The target is a DUF2383 domain-containing protein from Bacillaceae, possibly a single domain of it, with this sequence: MENTVKELNEFLKGHYMAIHGYESLIQHIDNDEVKNAFQSIQQNHKEHASKVAERIQDIGGEPLDGVGVVGSIVETFNNFKDAKMTDEDLINKACEAEDRGIAMSEEVVRGDLDNESLQLIKSILTEDRLHVSELHKLKERH

Its site is a helical surface where charged and polar side chains lie among a few hydrophobic ones. The binder is a 114-residue nanobody that starts as: QVQLVESGGGLVQAGGSLRLSCAASGSISNFLNIGWYRQAPGKQRELVAAISGGGLIAYADSVKGRFTLSRDNAKNTVYLQMNSLKPEDTAVYYCNVRQIKSYWGQGTQVTVSS

Here is the predicted structure of the unmutated complex.
């Protein structure tokens, strides 16, 4: 149970980082279709975070809150400040971040999770993989 | 302004089959994502099956091998073929299409009796 809470909190942290990263990207998007897509994906990450936090509570753990991920956002912001990014650049950055988050999450799935937690994470990961495919299609249009 | 209308739900015995349809009022051939979600009473909505514009088709583990997602572009319709139905498949099923915006249907009830 303690290891399960630790694993779920690592997964939860990844979703908080995604939420904050998408906020930063959305602030730089010019095109409405791209902005709407990023907003939709961000909302889905918020829903995932809520589900994981509830699961952590259900097994007696304490879920991380989102405040602890601010440092990663500062680094991302500095990169935007130093370079002018097109909408295509921002879509690529979203793809790269999603791919990295998926790879980290696959390590959590390989961990020692109870069946209910494992099924939750697999369901979320399925949706996260669809996000990457959606972003690739979006890039082809832009 | 795409409107989605689901149909094909109903009451069926365990082991039976249903085919859900989602008819769109406008073209859905240029989509980012098309999917089916379901919500059982007191539970959160969950993904059942989806296809991305990039061609990735994904199913929830609980329905793999039993449900099949398909499309008929000429009819602007998306289908969910549900075989070997179980009582735990009982839910309201919703169609979702994402193009420029995200569109949802009103839902169709599927009830599987033991």
């Amino acid at each position: 149970m303690e290891n399960t809470v630790k694993e779920l909190n690592e997964f939860l942290k990844g979703h908080y980082m995604a939420i904050h990263g998408y906020e930063s990207l959305i602030q730089h998007i010019d095109n409405d279709e791209v902005k709407n897509a990023f907003q939709s994906i961000q909302q889905n990450h918020k829903e995932h975070a809520s589900k994981v936090a509830e699961r952590i509570q259900d097994i007696g753990g304490e879920p991380l809150d989102g405040v602890g991920v601010v440092g990663s956002i500062v680094e991302t912001f500095n990169n935007f400040k130093d370079a002018k990014m097109t909408d295509e650049d921002l879509i690529n950055k979203a793809c790269e971040a999603e791919d990295r988050g998926i790879a980290m999450s696959e390590e959590v799935v390989r961990g020692d999770l109870d069946n209910e937690s494992l099924q939750l994470i697999k369901s979320i990961l399925t949706e996260d993989r669809l996000h990457v495919s959606e972003l690739h299609k979006l890039k082809e249009r832009h | 302004q795409v409107q989605l209308v689901e149909s094909g739900g109903g009451l069926v015995q365990a082991g039976g089959s249903l085919r859900l349809s989602c008819a769109a009022s406008g073209s859905i051939s240029n989509f980012l994502n098309i999917g089916w979600y379901r919500q059982a009473p007191g539970k959160q909505r969950e993904l059942v099956a989806a296809i991305s514009g990039g061609g990735l088709i994904a199913y929830a583990d609980s329905v793999k091998g039993r449900f099949t997602l398909s499309r008929d572009n000429a009819k602007n319709t998306v289908y969910l073929q549900m075989n070997s139905l179980k009582p735990e498949d009982t839910a309201v099923y919703y169609c979702n299409v994402r193009q420029i915006k995200s569109y949802w249907g009103q839902g169709t009830q599927v009830t599987v009796s033991s």

The effects described here come from computed structures and outcomes, so real binding may differ. Each chain is numbered sequentially, with no antibody numbering scheme. Every mutant is compared with the parent sequence, meaning the best design up to that point.

What happens when N33F puts an aromatic ring in the binder's CDR1 loop?

Predicted affinity rises sharply, and this mutant becomes the parent sequence. The binder's Asn33 hydrogen-bonds to target Glu134, whereas Phe33 rests against target Asn44, Glu127 and Leu130. The nanobody shifts, and its Leu32 leaves target Lys137 and Leu138 for Ser40, Ile41 and His131. This new seating of hydrophobic side chains probably outweighs the lost hydrogen bonding.

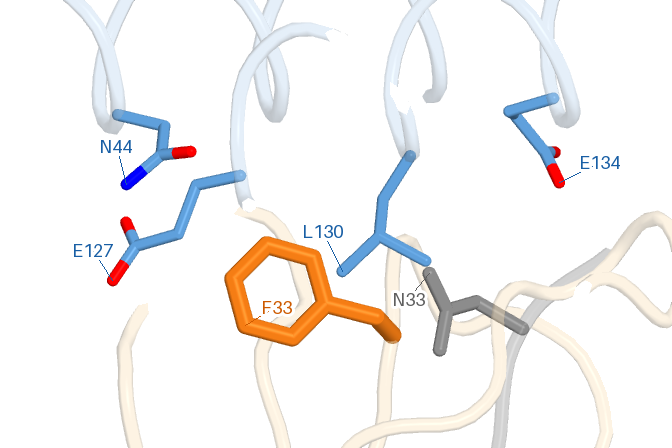
N33F, with the old side chain in gray, the new one in orange, and target Asn44, Glu127, Leu130 and Glu134 in blue. Here and below, any dashes link polar atoms that lie close in one sampled model; the text follows the consensus of the predictions, so the two can differ.

How does the binder respond to S29D in CDR1 with Q99M in CDR3?

The pair raises predicted affinity, and both mutations are kept. Binder position 29 has no steady target contact before or after, while position 99 trades a backbone hydrogen bond to target Ser40 for a faint touch. These contacts do not explain the gain, and neither mutation can be credited alone.

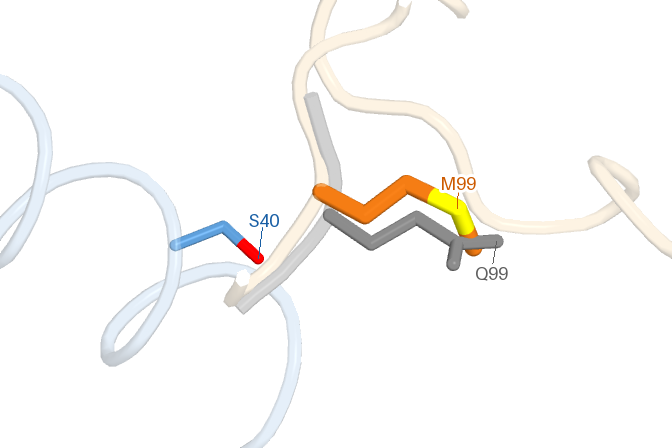
Q99M beside target Ser40.

What does A50F do in CDR2?

Predicted affinity falls steeply, so the parent sequence stands. Like the alanine, the binder's Phe50 only grazes target Leu130, and binder Gly54 loses its backbone hydrogen bond to target Glu134. The ring may disturb the loop while adding no useful contact.

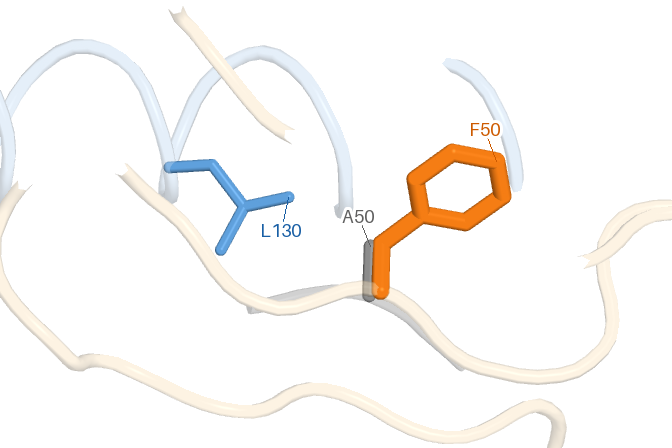
A50F beside target Leu130.

What comes of combining S52R and I100F?

There is a large fall in predicted affinity, and neither is kept. In the parent sequence, Ser52 touches target Leu130 and hydrogen-bonds to Ser133, while the binder's Ile100 lies along target Asn36, Gln39 and Ser40. The mutant cannot be placed reliably on the target. Either larger side chain could be responsible.

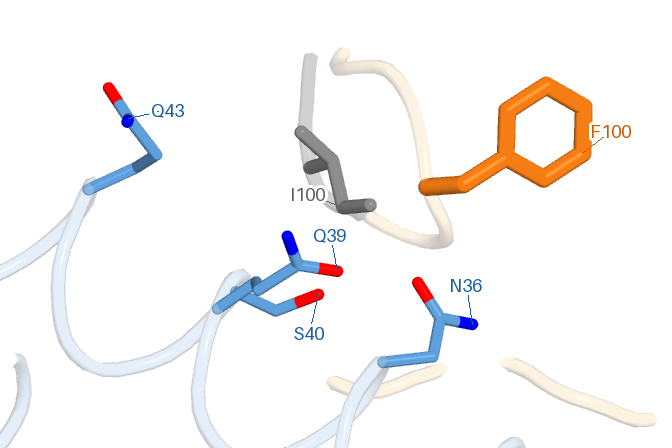
I100F near target Asn36, Gln39, Ser40 and Gln43, with the mutant overlaid on the parent's pose.

How do A50W, S52M, A58F and I100Q fare together?

Predicted affinity drops far below that of the parent sequence, which is retained. Binder positions 50, 52 and 58 all lie by target Leu130, so enlarging all three plausibly crowds it, while position 100 loses a hydrophobic side chain. No dependable pose emerges to confirm this reading.

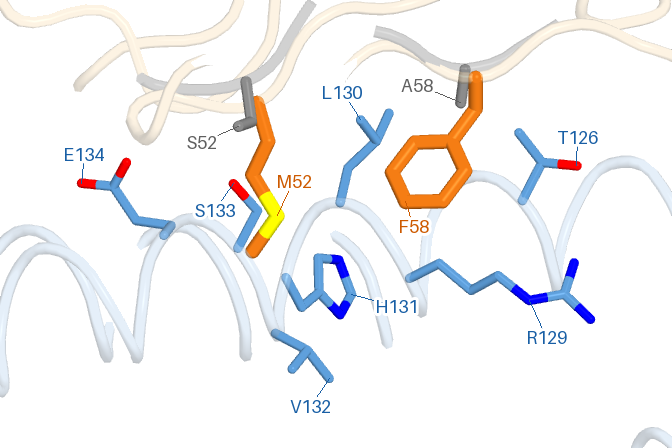
S52M and A58F overlaid on the parent's pose, near target Thr126, Arg129, Leu130 and Ser133.

What about S52R by itself?

This mutation alone makes predicted affinity fall sharply, and it is discarded. The binding pose is again uncertain. A long, charged arginine probably cannot fit where the binder's small serine meets target Leu130 and Ser133. S52R is therefore enough to account for the earlier loss alongside I100F, whose own effect remains unknown.

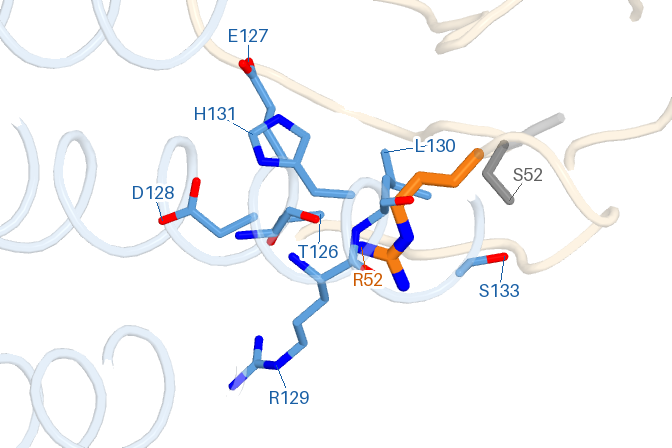
S52R overlaid on the parent's pose, near target Glu127, Arg129, Leu130 and Ser133.

What follows from S52G, G54A, A58L and K101N?

Predicted affinity rises, and all four mutations enter the parent sequence. The binder's Leu58 reaches target Thr126 and Arg129 as well as Leu130, which alanine already touches. Binder Ala54 keeps the backbone hydrogen bond to target Glu134 and adds contact with Lys137. Binder Gly52 gives up the bond to target Ser133 and only brushes Leu130, and binder position 101 still has no steady contact.

The framework also engages, with Gln44 meeting target Glu116 and Leu47 meeting target Ser123. Broader contact along the helix is a likely reason for the gain, though no single mutation is isolated.

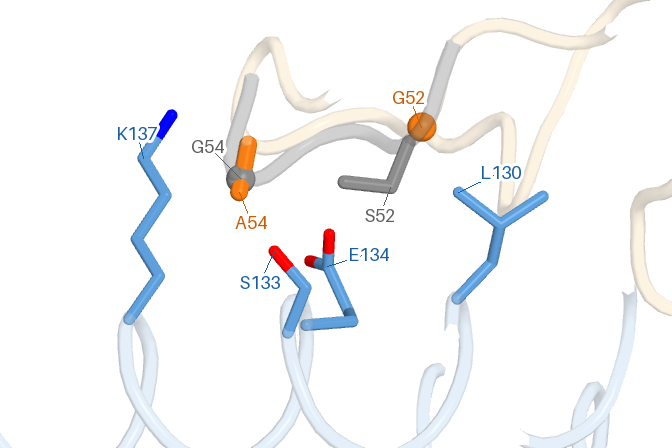
G54A and S52G with target Leu130, Ser133, Glu134 and Lys137.

What is the effect of L32R in CDR1?

Predicted affinity falls a long way, and leucine stays. The binder's Leu32 nestles among target Ser40, Ile41, His131 and Glu134, but the arginine mutant has no trustworthy pose. Despite the nearby glutamate, this spot seems to suit a compact hydrophobic group, perhaps because partly burying a charge is costly.

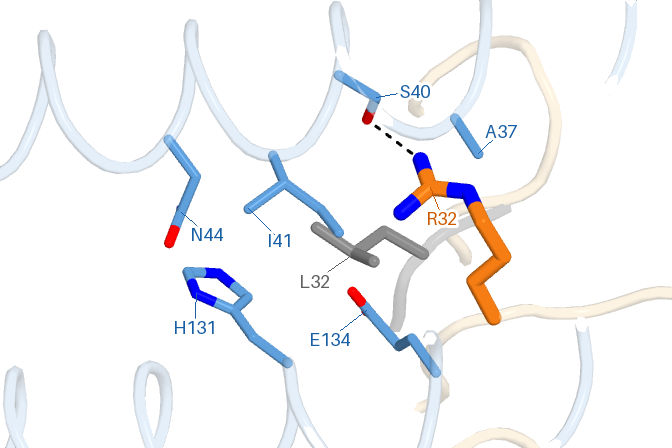
L32R among target Ser40, Ile41, His131 and Glu134.

And what does L32I do at the same position?

Predicted affinity is essentially unchanged, so the parent sequence keeps Leu32. Isoleucine still meets target Ser40, Ile41 and Glu134, exchanging His131 for Ala37. Elsewhere, binder Gln44 gains a hydrogen bond to target Glu116, while binder Ala54 loses its bond to target Glu134. Either aliphatic shape appears acceptable here.

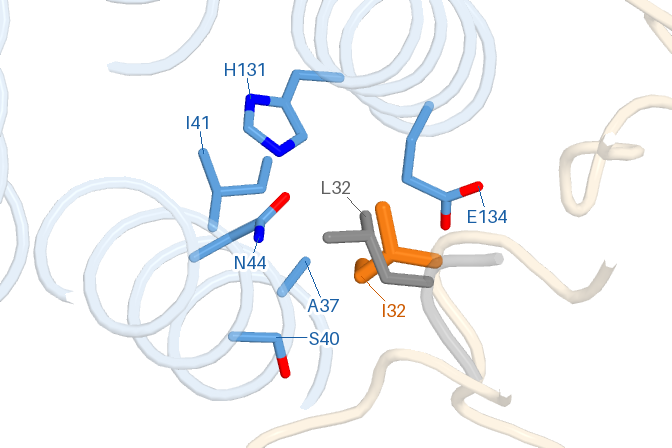
L32I among target Ala37, Ser40, Ile41, His131 and Glu134.

What happens when N30S and R98S introduce two serines?

Together they lower predicted affinity and are left behind. The binder's Asn30 has only a marginal contact with target Asn36 to lose. Its Arg98, however, lies against target Asn44 and forms a salt bridge with Glu47, whereas serine merely skims Asn44. Binder Gln44 also loses its hydrogen bond to target Glu116, and binder Ile100 its contact with target Gln39. The missing charge pair is a plausible cause, although the mutations are not tested apart.

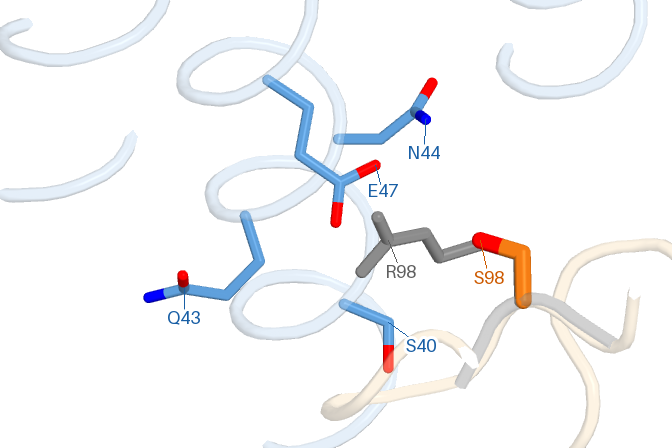
R98S with target Ser40, Gln43, Asn44 and Glu47.

How does a mutant carrying L32W, F33R, I100N and S102Y compare?

Its predicted affinity falls sharply, and the parent sequence is unchanged. New polar contacts do form: binder Arg33 makes salt bridges with target Glu127 and Glu134, and binder Tyr102 hydrogen-bonds to target Ser40. But binder Trp32 lacks leucine's contacts with target Ile41 and His131, binder Asn100 hardly reaches target Asn36, and framework contacts with target Glu116 and Ser123 are lost. The added salt bridges apparently cannot replace the earlier hydrophobic fit.

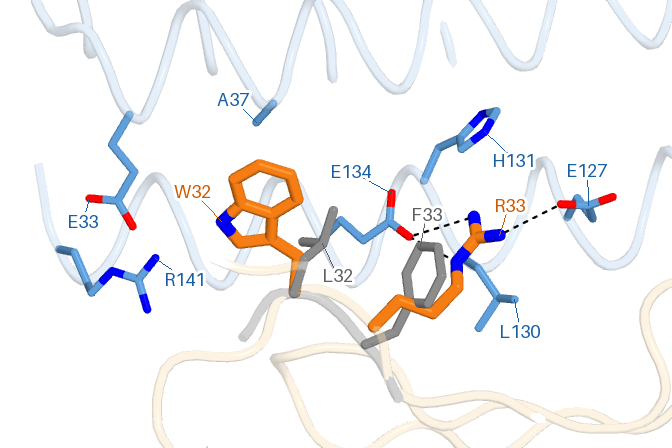
L32W and F33R near target Ala37, Glu127, Leu130 and Glu134, with the parent overlaid on the mutant's pose.

Where do L32Y, L56I, R98L and S102G lead?

They bring a steep fall in predicted affinity, and none is carried forward. Three of the binder's contact residues change at once: Leu32 by target Ile41, Leu56 on target Leu130 and Ser133, and Arg98 opposite target Glu47. Leucine cannot supply that last salt bridge, but the mutant's pose is too uncertain to show which change matters most.

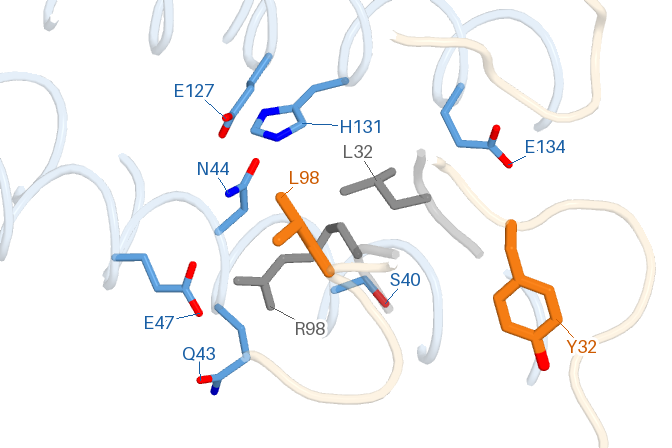
L32Y and R98L overlaid on the parent's pose, near target Ser40, Asn44, Glu47 and His131.

What results from L32I, A54F, L56A and R98N?

Predicted affinity falls heavily, leaving the parent sequence in place. The mutant has no reliable placement. Since L32I is about neutral alone, suspicion rests on the others, which add bulk near target Lys137, trim a side chain covering target Leu130 and remove the charge facing target Glu47.

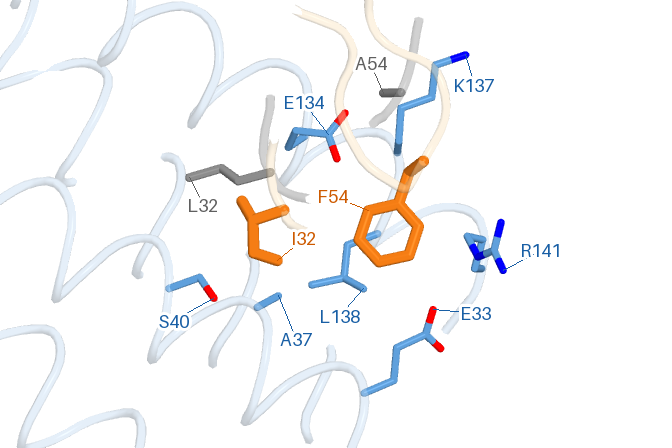
A54F and L32I with target Ala37, Ser40, Glu134 and Lys137.

How does L58F affect the binder?

Predicted affinity falls, and Leu58 is retained. The ring touches the same target residues, Thr126, Arg129 and Leu130, but binder Leu56 loses contact with Leu130 and binder Gln44 loses its hydrogen bond to the backbone of target Glu116. The larger, stiffer side chain may nudge the rest of the interface out of place.

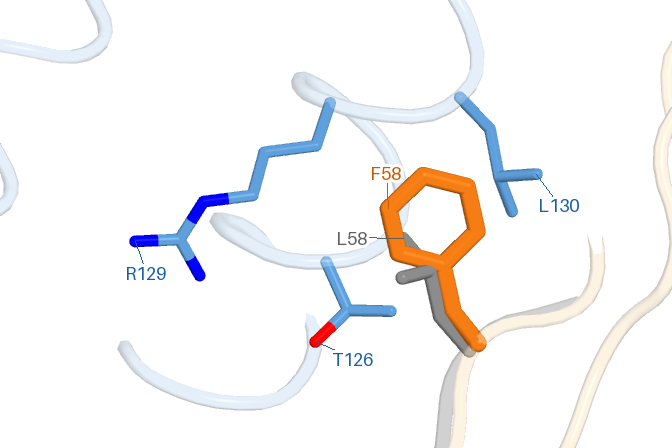
L58F against target Thr126, Arg129 and Leu130.

What do I51V, A54F, L56Y and S102E do as a set?

Predicted affinity falls greatly, and the set is dropped. The nanobody is modelled on a different surface, with its Phe54 near target Met17 and Tyr22, its Tyr56 hydrogen-bonded to target Glu10, and its Val51 on target Phe77. Binder position 102 still makes no steady contact. The two rings may fit poorly at the original site, and their new contacts do not signal a better design.

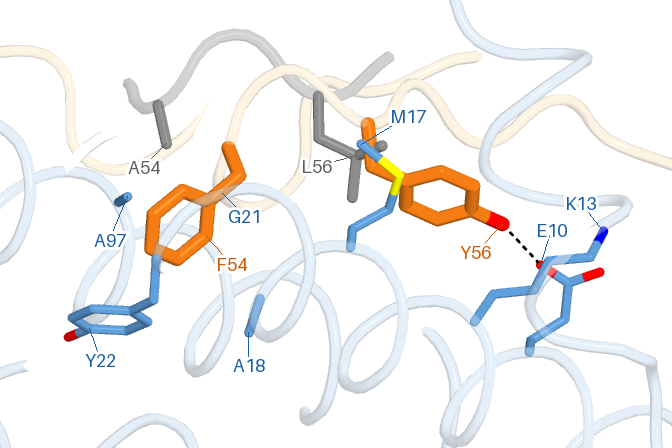
A54F and L56Y near target Glu10, Lys13, Met17 and Tyr22, with the parent overlaid on the mutant's pose.

Which design comes out best overall?

It carries S29D, N33F, S52G, G54A, A58L, Q99M and K101N, and has a confidently modelled interface with predicted affinity far above the start. Its sequence is: QVQLVESGGGLVQAGGSLRLSCAASGSIDNFLFIGWYRQAPGKQRELVAAIGGAGLILYADSVKGRFTLSRDNAKNTVYLQMNSLKPEDTAVYYCNVRMINSYWGQGTQVTVSS

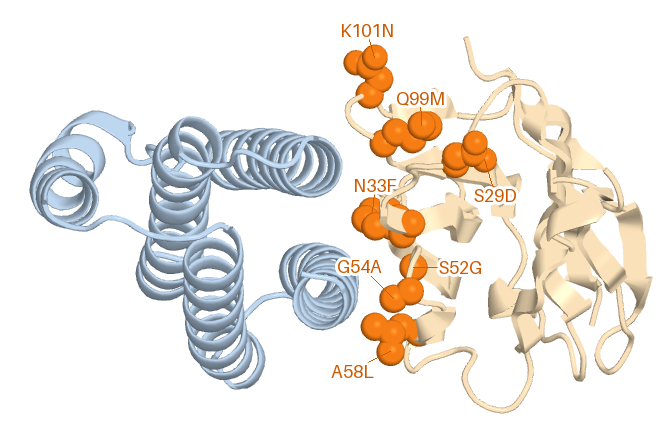
The final complex, with the target in pale blue, the binder in pale orange and side chains that differ from the start as orange spheres.

What does this target want from a binder?

The predictions favor hydrophobic side chains of the appropriate size around target Leu130 and Ile41. In the binder, that means phenylalanine at 33, the clearest single gain, leucine or isoleucine at 32, and leucine over phenylalanine at 58. The best design also keeps Leu56 on target Leu130, Ile100 by target Gln39 and Ser40, and small residues at 50, 52 and 54.

Polar contacts surround this core. Binder Arg98 pairs with target Glu47, and the CDR2 backbone bonds to target Glu134 and Lys137. Framework Tyr37, Gln44, Leu47 and Asp61 meet target Glu127, Glu116, Ser123 and Lys122, respectively.

The predictions disfavor arginine at binder positions 32 or 52 and phenylalanine at 50. With less certainty, because the evidence comes from combined mutations, they also argue against replacing Arg98, Phe33 or Ile100, or putting an aromatic ring at 54.